The starting design is an antibody Fv set against the NifU N-terminal domain-containing protein, of the NIF system for FeS cluster assembly, from a Planctomycetota bacterium.

Target: MSILDEHFRNPSNAGVLEDADLRVEVENPVCGDLLRLFIARDEEGLVRDARFQVYGCPAAIGVGSLLTEVVSGKSREEVRELDREKIEAMIGGLPDDKEHAIVLAVDALKQVDGNW

Starting design: VH: DVQLQESGPSLVKPSQTLSLTCSVTGDSITNGAWSWIRKFPGNRLEYMGYVGSFGSTEYNPSLKSRISITRDTSKNQYYLDLNSVTTEDTATYYCANLKNPYWGQGTLVTVSA VL: DIVLTQSPATLSVTPGNSVSLSCRASQSVSKYLHWYQQKSHESPRLLIKFATQLESGIPSRFSGSGSGTDFTLSINSVETEDFGMYFCQQSSDYPLTFGGGTKLEIK

Numbering is sequential along each chain; antibody residues are marked heavy or light, and all others belong to the target. The structures, and every gain, loss or tie described here, are computed rather than measured.

The heavy chain sits on a target strand, with heavy Ala33, Tyr50 and Ser53 hydrogen bonding to Glu27, and heavy Ser56 to Glu25. Heavy Phe54 lies across Glu25, Leu34, Arg36 and Tyr55. Both chains enclose the loop carrying Pro29 and Val30, while the light chain also reaches Arg84 and the stretch from Asp96 to His100.

The first candidate is heavy Glu58Leu and Lys99Ile with light Ser92Pro, and its predicted effect on binding is strongly unfavorable. Heavy Glu58 faced the like charge of Asp107, heavy Lys99 made a backbone hydrogen bond to Pro29 and packed against Val30, and light Ser92 grazed Arg84, Glu99 and Val103. No reliable pose emerges. Branched isoleucine or rigid proline may distort the binding loops.

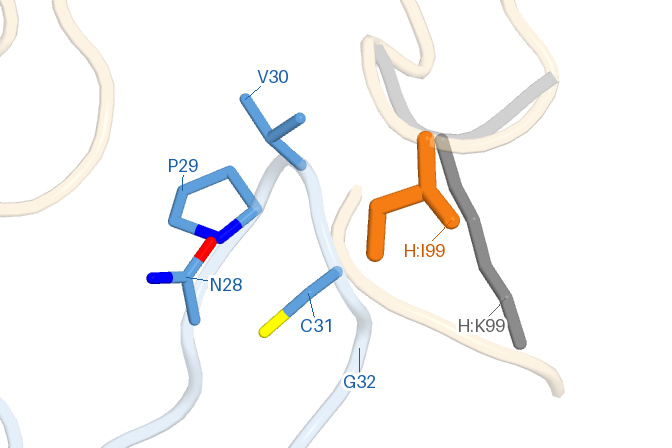
Heavy Lys99Ile, overlaid on the earlier pose near Pro29, Val30 and Cys31, with the old side chain gray, the new one orange and target residues blue. Each close-up shows one of several predicted models, with close polar atoms joined by dashes; only those that persist from model to model count as bonds in the text.

Binding after heavy Ser53Thr, in CDR-H2, is predicted to be better than that of the starting design. Threonine keeps both the backbone and side-chain hydrogen bonds to Glu27. With no new contact to explain the gain, one inference is that the added methyl group steadies the hydroxyl. This becomes the working design.

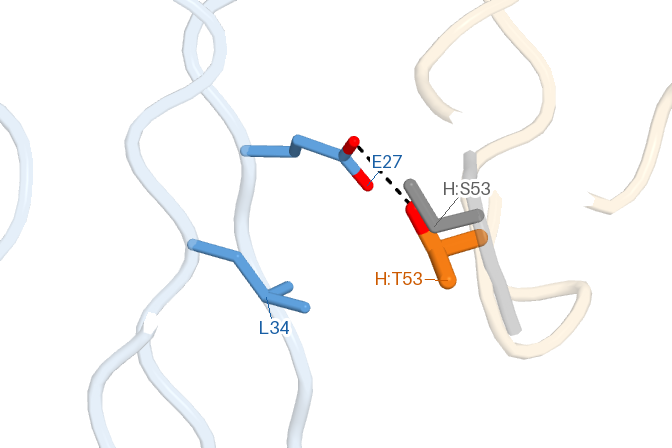
Heavy Ser53Thr beside Glu27 and Leu34.

The light Val29Ile change, in CDR-L1, is computed to be about neutral for binding. Neither side chain makes lasting contact with the target, and the working design stays as it is.

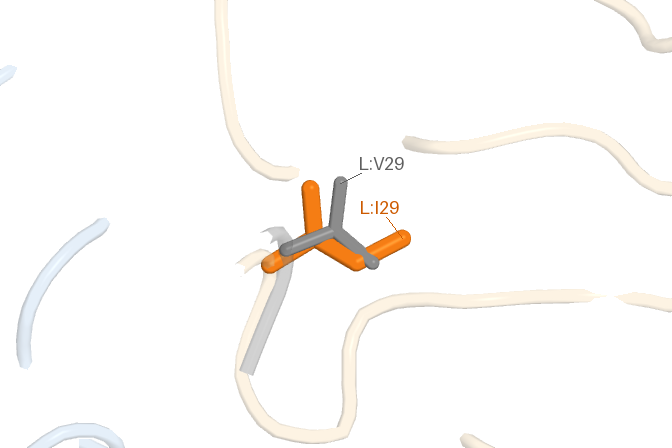
Light Val29Ile, with no target residue near enough to draw.

With heavy Gly52Asp and light Ser30Asn and Asp93Glu, affinity is estimated to be far lower than the working design's. Heavy Gly52 lay just against Glu27, light Ser30 hydrogen bonded to the Asp96 backbone, and light Asp93 rested on Val103. The candidate has no dependable pose, though an aspartate beside Glu27 could bring both crowding and repulsion.

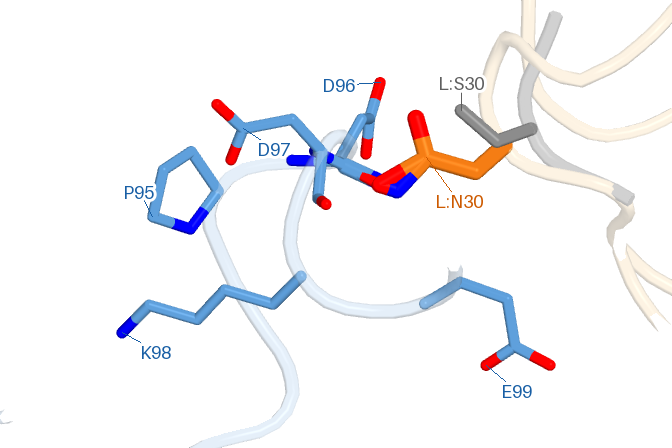
Light Ser30Asn near Asp96, Asp97 and Glu99.

Carrying heavy Thr53Gly and Glu58Arg and light Tyr32Ala, the antibody is predicted to be a much weaker binder. Heavy Arg58 turns a repulsion into a salt bridge with Asp107 and packs against Gln111. However, heavy Gly53 trades both Glu27 hydrogen bonds for one backbone bond to Glu25, and light Ala32 loses His100 entirely. These losses appear to outweigh the new charge pair.

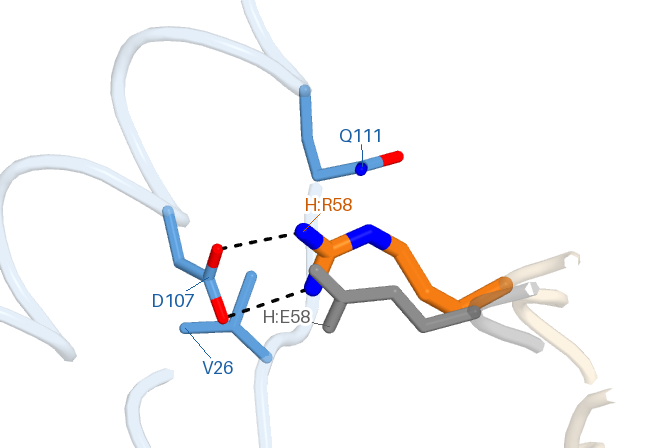
Heavy Glu58Arg near Val26, Asp107 and Gln111.

Heavy Glu58Leu and Lys99Arg are evaluated with light Tyr32Phe, and together they hurt predicted binding. Heavy Leu58 sheds the charge and meets Gln111. Heavy Arg99 keeps the backbone bond to Pro29 but not the packing on Val30, and light Phe32 stays against His100 without a hydroxyl to bond to it. Either loss could contribute.

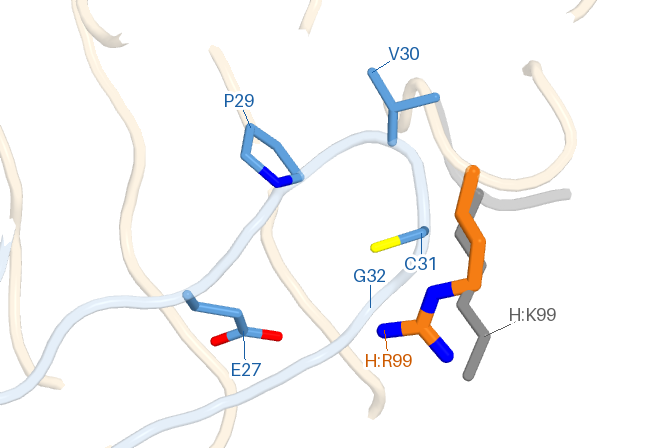
Heavy Lys99Arg near Pro29, Val30 and Cys31.

The next candidate is light Tyr32Leu, Ser92Gly and Asp93Gly, and its predicted effect is favorable. Light Leu32 also packs against His100 without a hydrogen bond, so that bond looks dispensable. In CDR-L3, light Gly92 gains a backbone hydrogen bond to Arg84, light Gly93 eases away from Val103, and light Ser91 loses a backbone bond to Asn28. The glycines may let the loop settle differently, but no change is tested alone. All three enter the working design.

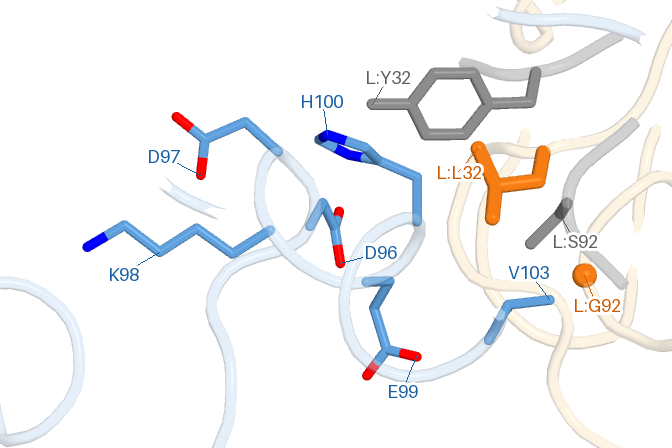
Light Tyr32Leu and Ser92Gly near Glu99, His100 and Val103.

Binding after heavy Gly32Ser, in CDR-H1, is modelled as on par with the working design. Both residues only brush Glu27. Light Ser67 loses a hydrogen bond to Asp96 and light Leu96 its packing on Pro29, at little apparent cost. The change is not kept.

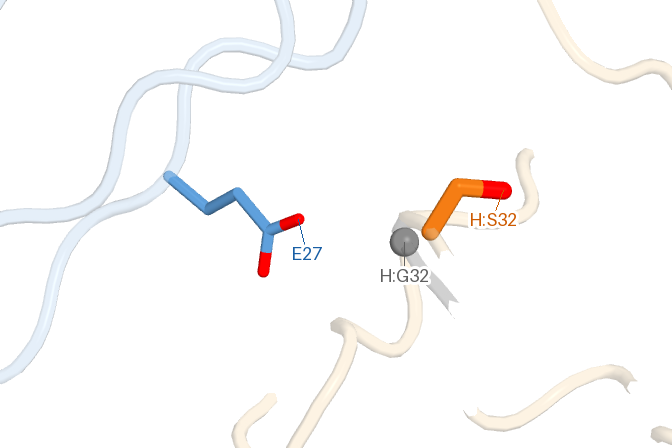
Heavy Gly32Ser beside Glu27.

The combination of heavy Tyr50Phe and Phe54Tyr with light Ser30Asp hurts predicted binding badly. Heavy Phe50 still packs but cannot hydrogen bond to the Glu27 backbone, and heavy Tyr54 loses Arg36. Heavy Ala33 also lets go of Glu27, and heavy Ser56 stops packing on Glu25. Light Asp30 swaps the bond to Asp96 for a salt bridge with Arg84, which apparently cannot offset the looser hold on the strand.

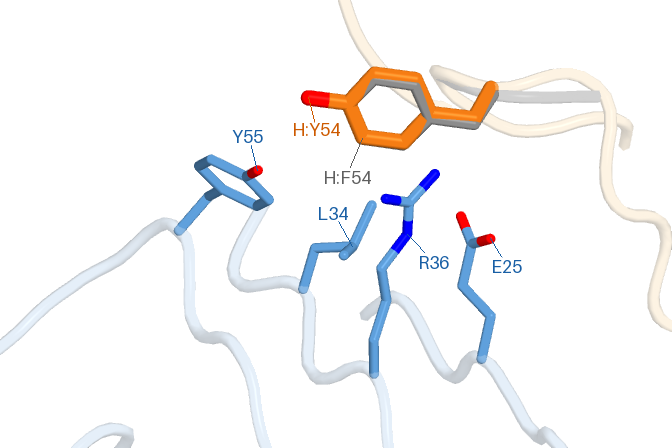
Heavy Phe54Tyr among Glu25, Leu34, Arg36 and Tyr55.

With heavy Glu58Tyr and light Val29Ile, Glu55Gln and Tyr94Leu, affinity is estimated to be higher than the working design's. Light Tyr94 only skimmed Asp107 and Lys110, whereas leucine packs against Pro29 and Asp107 and makes a backbone hydrogen bond to Asp107. Heavy Tyr58 removes the like charge there and grazes Gln111. Light Ile29 and Gln55 make no steady contact, while heavy Phe54 loses Glu25 and light Ser67 its bond to Asp96. A better fit around Asp107 is the likeliest explanation, though unproven. All four changes are carried forward.

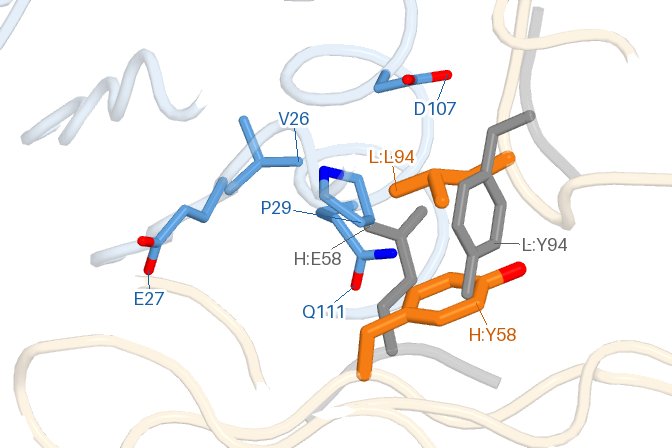
Light Tyr94Leu and heavy Glu58Tyr near Pro29, Asp107 and Gln111.

Carrying light Leu32Phe, Ser91Gly and Leu94Ile, the antibody is predicted to be a weaker binder than the working design. Light Phe32 adds Val103, and light Ile94 leaves Pro29 for Lys110 and Gln111 while keeping Asp107. Light Gly91 gives up Val30, and light Ser30 loses Glu99. Heavy Leu98 picks up Pro29 and light Lys31 bonds to Asp96, but the light chain's grip on Pro29 and Val30 may matter more than these additions.

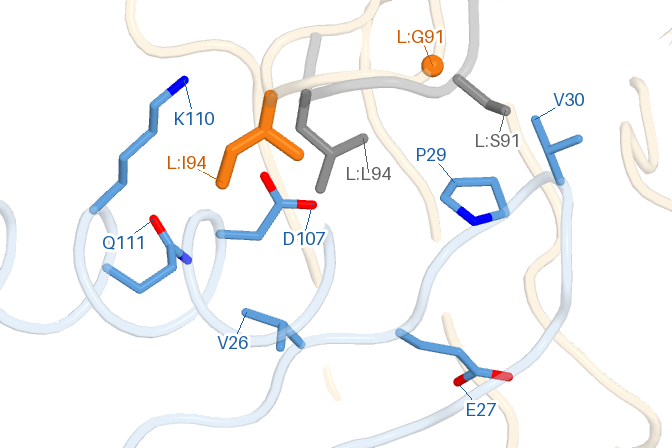
Light Leu94Ile and Ser91Gly near Pro29, Val30, Asp107 and Lys110.

Heavy Ser35Trp, Gly52Arg and Ser56Asn are evaluated with light Ser28Glu, and predicted binding falls steeply. Heavy Ser56 bonded to Glu25, while heavy Ser35, heavy Gly52 and light Ser28 lightly touched Pro29, Glu27 and Arg84, respectively. No credible pose results. Heavy position 52 has now taken either charge in sharply weaker candidates, which hints at a lack of room.

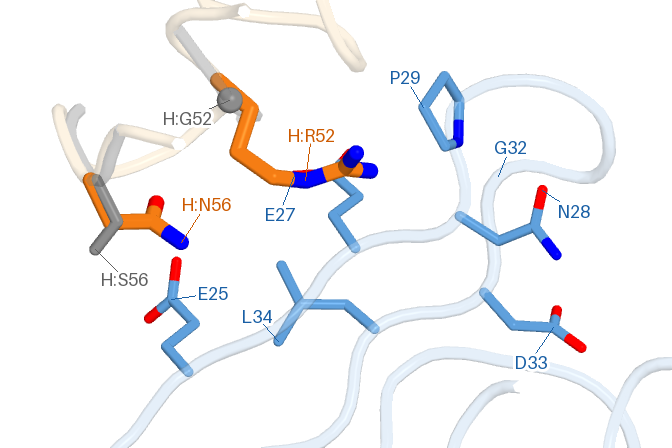
Heavy Gly52Arg and Ser56Asn, overlaid on the earlier pose near Glu25, Glu27 and Leu34.

Next come heavy Tyr50Pro, Phe54Lys and Leu98Asn with light Leu32Asn, whose predicted effect is strongly unfavorable. The pose is too uncertain to read. The changes remove the rings covering Glu27 and Pro29 and the patch around Leu34, and put polar groups where leucines grazed Pro29 and Val30 or packed on Glu99 and His100. Lost nonpolar packing is a plausible cause.

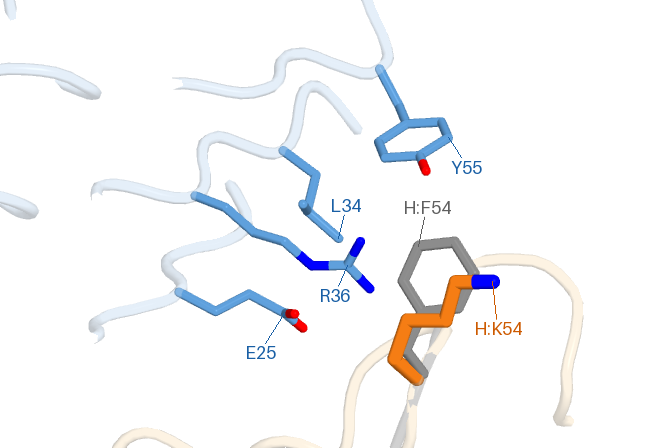
Heavy Phe54Lys, overlaid on the earlier pose near Leu34, Arg36 and Tyr55.

Binding after heavy Tyr50Val and light Ser28Asp, Ser91Ala and Leu96Phe is predicted to be far worse than the working design's. Again the pose is unresolved. Apart from light Ser28, near Arg84, the replaced residues all packed against Pro29 or Val30, so the pocket for this loop may no longer fit.

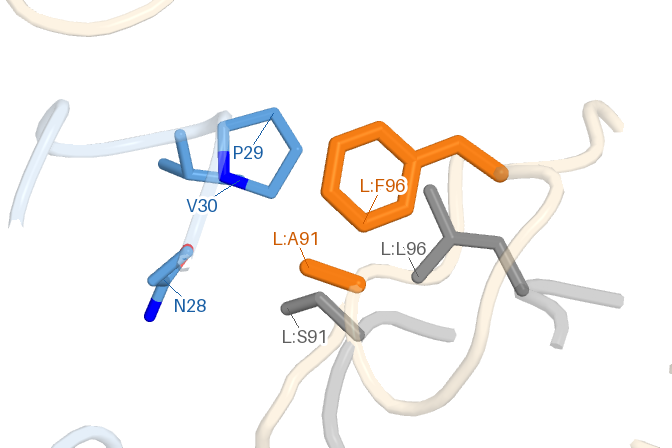
Light Leu96Phe and Ser91Ala near Asn28, Pro29 and Val30.

The combination of heavy Tyr50Phe, Phe54Tyr and Ser56Arg greatly hurts predicted binding. Heavy Phe50 again lacks the bond to Glu27, and heavy Ala33 again loses that residue. Heavy Tyr54 trades Tyr55 for Glu25. Heavy Arg56 packs on Glu25 but forms neither serine's hydrogen bond nor a salt bridge, and light Leu94 loses its bond to Asp107. The missing hydrogen bonds probably account for much of the drop.

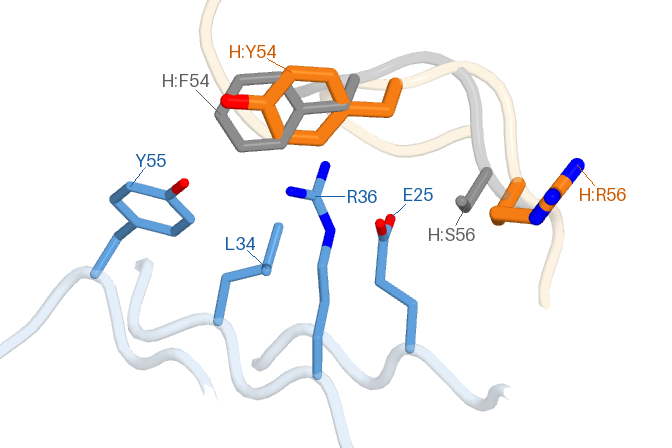
Heavy Phe54Tyr and Ser56Arg near Glu25, Leu34, Arg36 and Tyr55.

With heavy Tyr50Glu and Ser56Arg and light Gln89Asp, affinity is estimated to be far lower than the working design's. Heavy Glu50 keeps Pro29 but loses Glu27, whose charge may repel it. Heavy Arg56 again makes no bond to Glu25, light Asp89 loses a faint contact with Val30, and light Leu94 slips off Pro29. The working design is unchanged.

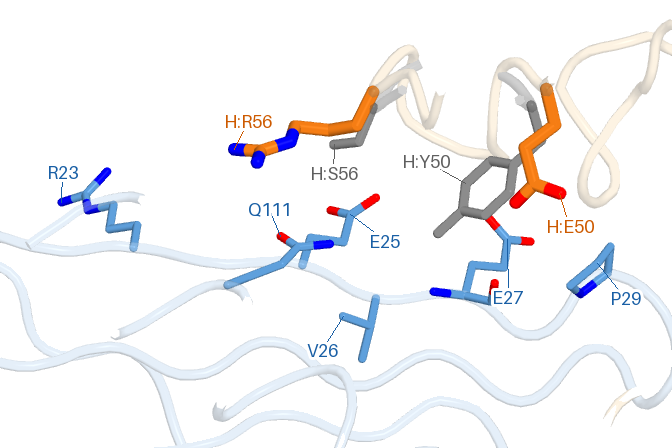
Heavy Tyr50Glu and Ser56Arg near Glu25, Glu27 and Pro29.

The best design carries heavy Ser53Thr and Glu58Tyr with light Val29Ile, Tyr32Leu, Glu55Gln, Ser92Gly, Asp93Gly and Tyr94Leu. It is predicted to bind far better than the starting design, with a confidently modelled interface.

Final design: VH: DVQLQESGPSLVKPSQTLSLTCSVTGDSITNGAWSWIRKFPGNRLEYMGYVGTFGSTYYNPSLKSRISITRDTSKNQYYLDLNSVTTEDTATYYCANLKNPYWGQGTLVTVSA VL: DIVLTQSPATLSVTPGNSVSLSCRASQSISKLLHWYQQKSHESPRLLIKFATQLQSGIPSRFSGSGSGTDFTLSINSVETEDFGMYFCQQSGGLPLTFGGGTKLEIK

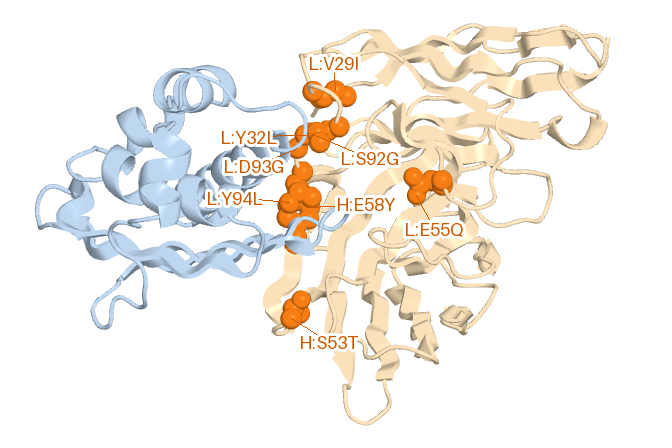
The final complex, with the target pale blue, the antibody pale orange and the side chains that differ from the start as orange spheres.

For this target, the predictions favor neutral hydrogen-bond partners along the acidic strand: heavy Tyr50, Thr53 and the Ala33 backbone at Glu27, and heavy Ser56 at Glu25. They favor heavy Phe54 over Leu34, Arg36 and Tyr55, and a close fit around Pro29 and Val30 from heavy Lys99 and light Ser91, Leu94 and Leu96. On the helical side, they favor leucine at light 32 against His100 and at light 94 against Asp107, with glycines at light 92 and 93 and an uncharged tyrosine at heavy 58.

The predictions argue against replacing heavy Tyr50, Phe54 or Ser56, enlarging heavy Gly52, or gaining a salt bridge at the expense of the hydrogen bonds to Glu27. These cautions all come from combined changes, and only heavy Ser53Thr improves predicted binding when tested alone.